# Minibinder substitutions against an HTH hxlR-type protein

The target is an HTH hxlR-type domain-containing protein from Pseudomonadota.

Target sequence: MRSNDFSNMACPVADILSVLGDKWTGLLLRDLMLGKNRYNDLQKSSNITNSTLSDRLKNLEQNGLVRKQRYQTRPDRYEYCLTEQGTDMAWLIMAMAKIGTKWNLSGWKNVPLRFVNKETGMPVRLGLLDEDTGEEINLENVIPVTQMLKEMPEDSDAHA

Starting binder sequence: MRRKLRVTIIVYDGSGTETEEDTFDYDPNDDTDREHVTMYIDDVTDDAKEEDPDAKITVEKEYV

In silico complex, binder last:
Amino acid sequence: MRSNDFSNMACPVADILSVLGDKWTGLLLRDLMLGKNRYNDLQKSSNITNSTLSDRLKNLEQNGLVRKQRYQTRPDRYEYCLTEQGTDMAWLIMAMAKIGTKWNLSGWKNVPLRFVNKETGMPVRLGLLDEDTGEEINLENVIPVTQMLKEMPEDSDAHA
Amino acid sequence: MRRKLRVTIIVYDGSGTETEEDTFDYDPNDDTDREHVTMYIDDVTDDAKEEDPDAKITVEKEYV
């Protein structure tokens, strides 16, 4: 595990941030999860320019998060859909929605985005489970660790 | 080399004439750039014909 300058450390969070790039990619992933798959539906959802939409879709496809899919024959029509890897981003979008709903930064009266079990229609929520006990725990009891197996001197910049 | 391509779609139907227009960063040798323009045109065409099956579509393309 790395114990050097955190700003130079390769990490899974940095990897995901590199794939996202900006707000447009996050909004596209949200829209694809909502079932907006046609090129023009994605454009209209956020009023993204076609130049930006094209570039972000290229990037998502190059990173393996989306693929083109035929959704109609006679004539053939194509749309974008999430790959299996792209569907993993649902965890991130749900976490963003949880935080945004909790903080209500825009002052909505009703929550505009909800997640439900598609089989029962009942709300779902993100929770944290202890891997040993299976019990739900509070976020305040979670700490990040990088080198807990052996005690090592840490550089003062490691906290940055 | 990518240039700006203006795509204008003119829809003629029973209620009159509608125009949709947008601009792409476009290289005609890039397959994805061509596919995105095609998706745009196809989506507009399909929506217009869903509203009026007799709609007529004209597409104009211009480097700007």

Every structure described here, and the effect of every substitution, is computed by structure prediction rather than measured.

## The binder's helix and second strand

The first variant changes the binder's Asp25 to Thr, Glu35 to Gln and Asp43 to Leu, and its predicted affinity is far lower than that of the starting design, which remains the template. The model can no longer place the binder reliably. In the template, Asp25 hydrogen-bonds to the target's Ser51 and Glu35 forms a salt bridge with its Lys68, while Asp43 pairs with its Arg38 and hydrogen-bonds to the backbone of its Tyr39 and Asn40. Leucine can do neither of Asp43's polar jobs, though any of the substitutions could contribute.

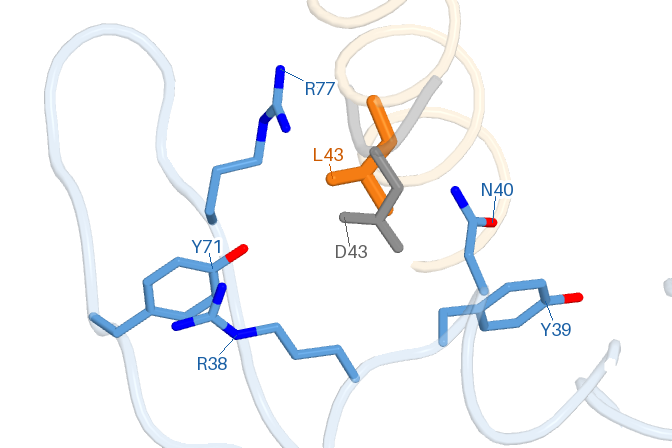
Asp43 to Leu near Arg38, Tyr39 and Asn40, with the old side chain in gray, the new one in orange and target residues in blue. Only one of the repeated predictions is pictured each time, with dashes for its possible hydrogen bonds; the text follows the consensus of the predictions, so the two can differ.

Phe24 to Val, His36 to Lys and Tyr40 to Phe together lower predicted affinity sharply and leave the binding mode uncertain. All three original side chains rest against the target's Tyr39, and His36, on the binder's helix, also hydrogen-bonds to the target's Ser54 and Tyr80. The effects of the three cannot be separated.

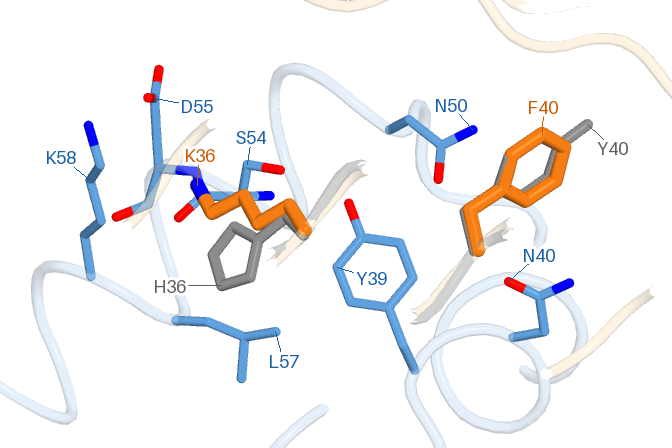
His36 to Lys and Tyr40 to Phe, overlaid on the template's pose near the target's Tyr39, Asn40 and Ser54.

With Glu35 to Lys and Tyr40 to Arg, predicted affinity is again much lower. No dependable complex emerges. Lysine puts a positive charge where Glu35 paired with the target's Lys68, and arginine adds another where a ring lay against its Tyr39 and Asn40. Repulsion from this basic surface is a plausible cause.

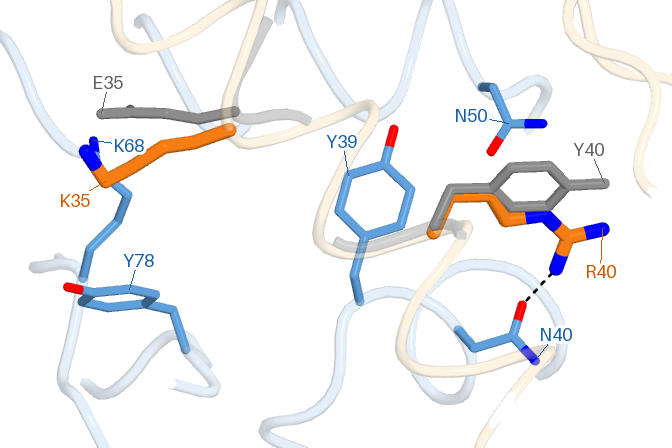
Tyr40 to Arg and Glu35 to Lys, with the target's Tyr39, Asn40 and Lys68.

## Around the target's Tyr39

On its own, Phe24 to Leu gives far lower predicted affinity. Phe24 extends from the binder's second strand onto the target's Tyr39 and Asn50, and with leucine the model finds no convincing arrangement. Hydrophobicity alone is evidently insufficient here, perhaps because a branched side chain fits differently from a flat ring.

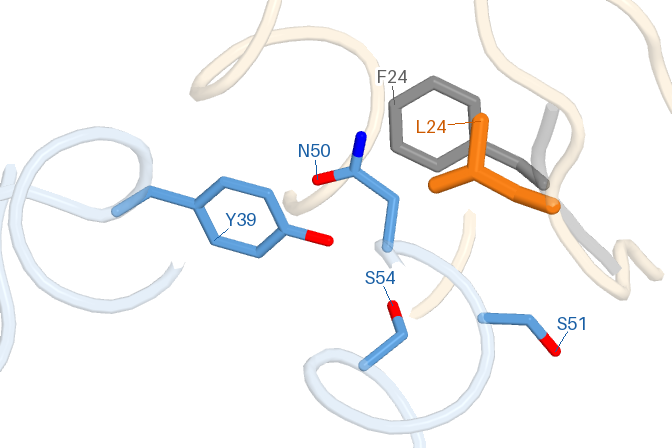
Phe24 to Leu beside the target's Tyr39 and Asn50.

Predicted affinity falls steeply when His36 to Met is combined with Asp47 to Gln. Methionine cannot reproduce the histidine's hydrogen bonds to the target's Ser54 and Tyr80, and glutamine lacks the charge that paired Asp47 with its Arg38. Either loss could explain why the binder's position becomes uncertain.

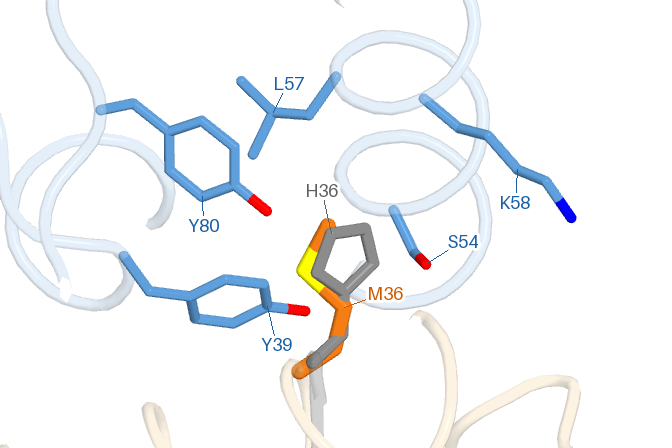
His36 to Met among the target's Tyr39, Ser54 and Tyr80.

His36 to Leu, made alone, also leaves predicted affinity far lower. The complex is too uncertain to read new contacts from, but the loss can now be assigned to position 36. Histidine both fills the space among the target's Tyr39, Ser54 and Tyr80 and bonds to two of their hydroxyls, a combination that leucine cannot offer.

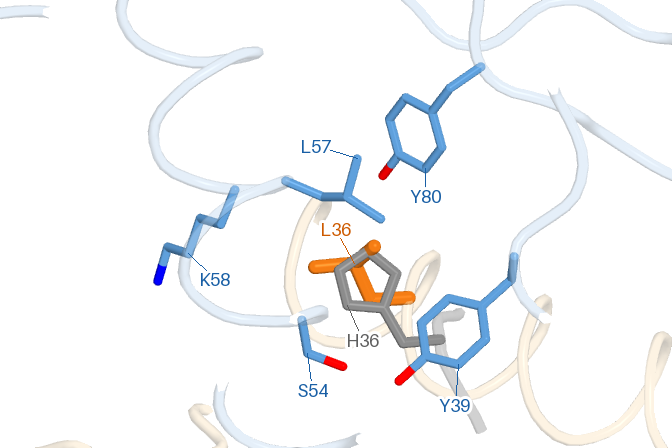
His36 to Leu with the target's Tyr39, Ser54 and Tyr80.

A variant carrying Phe24 to Gln and Met39 to Phe has lower predicted affinity. It still docks, with Gln24 against the target's Asn50 and Phe39 against its Lys68, Tyr78 and Tyr80, but both positions lose their packing on the target's Tyr39. The binder's Glu20 gains a salt bridge to the target's Lys44, while its Arg2 and Asp22 lose bonds to the target's Asp55 and Asn50, respectively. Poorer coverage of Tyr39 may account for part of the decline.

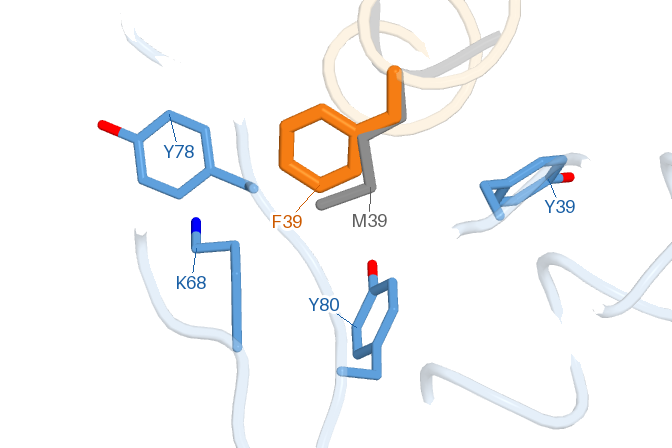
Met39 to Phe beside the target's Tyr39, Lys68, Tyr78 and Tyr80.

Pairing His36 to Leu with Tyr40 to Gln makes predicted affinity much lower. Two rings that lay against the target's Tyr39 are gone, and no reliable pose remains. Since Leu36 is already this damaging alone, the variant says little about glutamine beyond its failure to compensate.

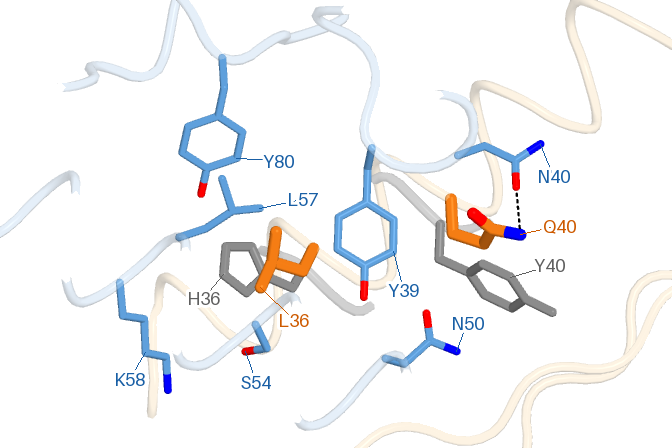
His36 to Leu and Tyr40 to Gln near the target's Tyr39, Asn40, Ser54 and Tyr80.

The single substitution Met39 to Ile brings a large drop in predicted affinity. The binder's methionine lies among the target's Tyr39, Lys68, Tyr78 and Tyr80, whereas the isoleucine variant has no well-defined placement. A long, flexible side chain probably reaches into this aromatic patch better than one that branches close to the backbone.

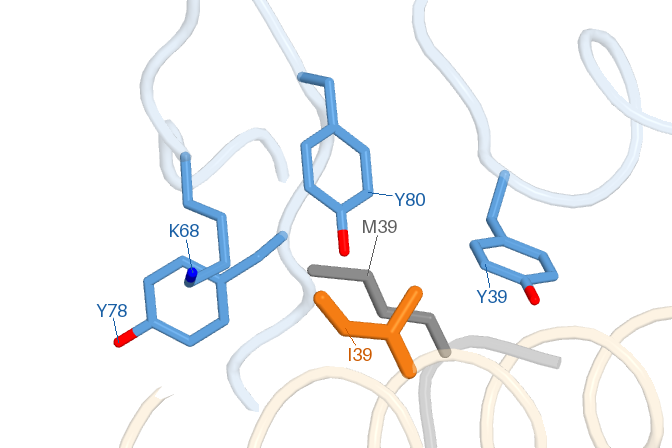
Met39 to Ile with the target's Tyr39, Lys68, Tyr78 and Tyr80.

## Facing the target's Arg38 and Arg77

Asp25 to Glu, Asp42 to Gln and Asp43 to Phe yield far lower predicted affinity, with no trustworthy pose. The binder's Asp42 and Asp43 form salt bridges with the target's Arg77 and Arg38, respectively, and both replacements are neutral. Glutamate also lengthens the side chain facing the target's Ser51, so the lost charges are a likely cause but not an isolated one.

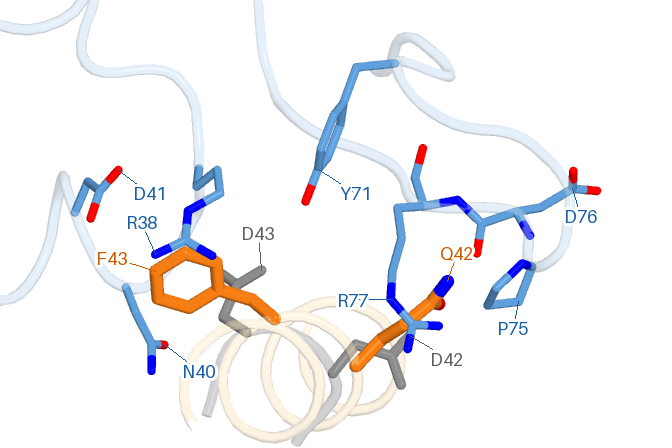
Asp43 to Phe and Asp42 to Gln, overlaid on the template's pose near the target's Arg38, Asn40 and Arg77.

For Phe24 to Asp, Asp43 to Glu and Asp46 to Asn, predicted affinity is far below the template's. The model cannot settle on a complex. Position 24 loses its ring, and position 46 loses the charge that paired with the target's Arg77. Glu43 stays acidic but may be too long for aspartate's hydrogen bonds to the target backbone, a possibility these combined changes cannot establish.

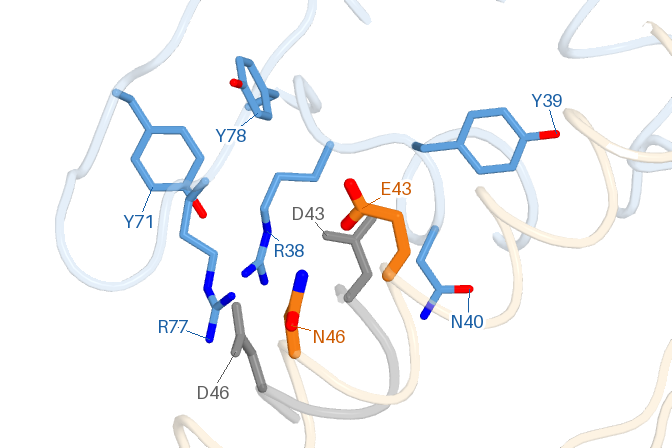
Asp43 to Glu and Asp46 to Asn near the target's Arg38, Tyr39, Asn40 and Arg77.

## From the target's Asn40 to Ser51

Tyr40 to Thr raises predicted affinity, and this variant becomes the template. Tyrosine sat firmly against the target's Tyr39 and Asn40, while threonine only grazes them. Elsewhere, the binder's Asp25 is no longer close to the like-charged Asp55 of the target, although its Asp47 approaches the target's Asp41. The contacts do not clearly explain the gain; tyrosine may simply have been an imperfect fit.

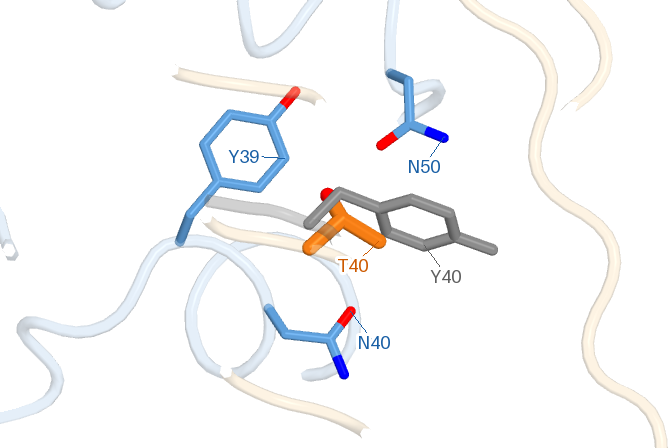
Tyr40 to Thr beside the target's Tyr39, Asn40 and Asn50.

Introducing Asp25 to Glu and Met39 to Ser into this template lowers predicted affinity greatly. The binder loses its defined position. Serine is too short and polar to stand in for methionine against the target's tyrosines, and glutamate may disturb the hydrogen bond to its Ser51. The first explanation agrees with the earlier sensitivity of position 39.

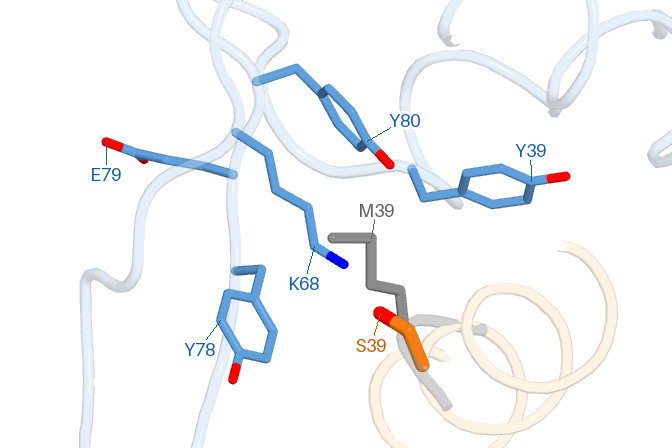
Met39 to Ser among the target's Tyr39, Lys68, Tyr78 and Tyr80.

With Asp22 to Thr, Phe24 to Trp and Asn29 to Asp, predicted affinity is higher, and all three are carried forward. Thr22 keeps the hydrogen bond to the target's Asn50, and Trp24 lies against that residue, though not against its Tyr39. Asp29, in a binder loop, makes no lasting contact. The binder's Asp33 gains a hydrogen bond to the target's Ser54 and its Asp47 a salt bridge to the target's Lys44, while Arg2 and Asp25 lose their bonds to the target's Asp55 and Ser51. No single substitution can be credited.

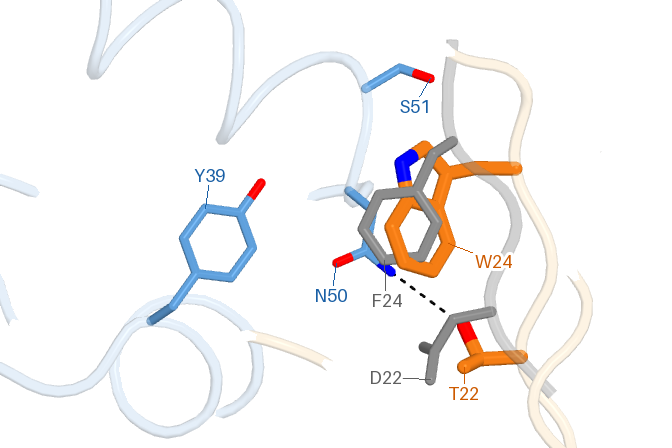
Phe24 to Trp and Asp22 to Thr with the target's Tyr39, Asn50 and Ser51.

## The target's Lys58 and the Tyr39 patch

Thr32 to Ile leaves predicted affinity essentially unchanged, so the template keeps threonine. Both side chains rest on the target's Lys58, suggesting that the hydroxyl matters little to this contact. The salt bridge from the binder's Asp47 to the target's Lys44 disappears without an evident net cost.

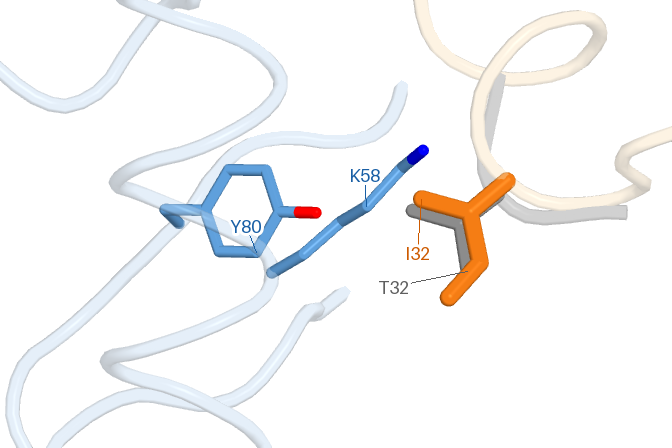
Thr32 to Ile near the target's Lys58 and Tyr80.

Glu20 to Lys together with Thr40 to Phe gives higher predicted affinity and a new template. Phe40 packs against the target's Tyr39, Asn40 and Asn50, which threonine only brushed, and position 20 has no persistent contact before or after. The binder's Trp24 now reaches the target's Tyr39 and its Arg2 again pairs with the target's Asp55, although Asp33 loses its bond to the target's Ser54. Fuller packing without tyrosine's hydroxyl may help, but Lys20 could also contribute. Phe40 appeared earlier with Val24 and Lys36, which may have masked any benefit.

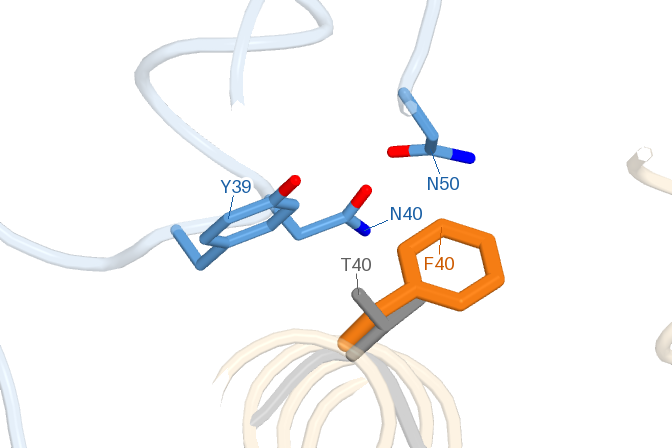
Thr40 to Phe with the target's Tyr39, Asn40 and Asn50.

Met39 to Gln with Asp42 to Ser sends predicted affinity far lower, and neither is kept. Glutamine puts a polar amide where methionine packed on the target's Tyr39, Tyr78, Glu79 and Tyr80, and serine removes a charge that paired with its Arg77. Either could be why the complex is no longer modelled reliably.

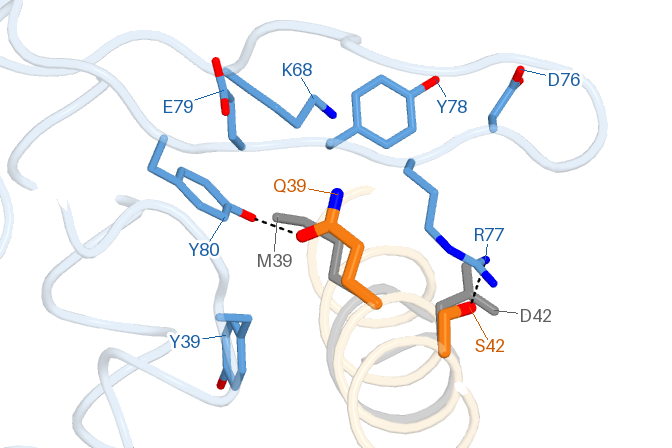
Met39 to Gln and Asp42 to Ser near the target's Tyr39, Arg77, Tyr78 and Tyr80.

## What the predictions favor

The best design carries Glu20 to Lys, Asp22 to Thr, Phe24 to Trp, Asn29 to Asp and Tyr40 to Phe, the last reached by way of threonine. Its interface is modelled with confidence, and its predicted affinity is far higher than at the start.

Its sequence is: MRRKLRVTIIVYDGSGTETKETTWDYDPDDDTDREHVTMFIDDVTDDAKEEDPDAKITVEKEYV

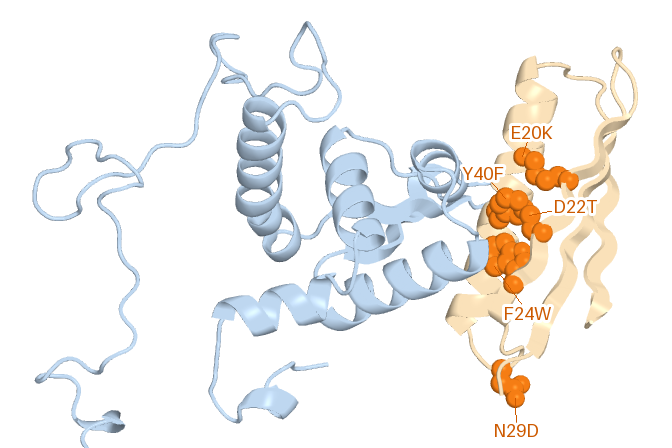
The whole complex, with the target in pale blue, the binder in pale orange and side chains that differ from the start as orange spheres.

The predictions favor surrounding the target's Tyr39 with binder positions 24, 36, 39 and 40. Position 36 does best with histidine, which packs while bonding to the target's Ser54 and Tyr80, and position 39 with flexible, nonpolar methionine. Position 24 favors an aromatic ring. Position 40 is more tolerant: threonine improves on tyrosine, and phenylalanine appears in the best design.

Around this core, the favored binder presents acids to the target's basic residues: Asp30 and Asp33 to Lys58, Glu35 to Lys68, Asp42 and Asp46 to Arg77, Asp43 to Arg38, and Asp47 to Arg38 and Lys44. Asp43 also bonds to the target backbone, and the binder's backbone at Thr23 and Asp25 bonds to the target's Ser51. Position 32 accepts threonine or isoleucine.

The clearest substitutions to avoid are leucine at 24 or 36 and isoleucine at 39, each sufficient for a large predicted loss. Polar residues at 39 and removal of the helix's acidic charges also look unfavorable, although that evidence comes only from combined substitutions.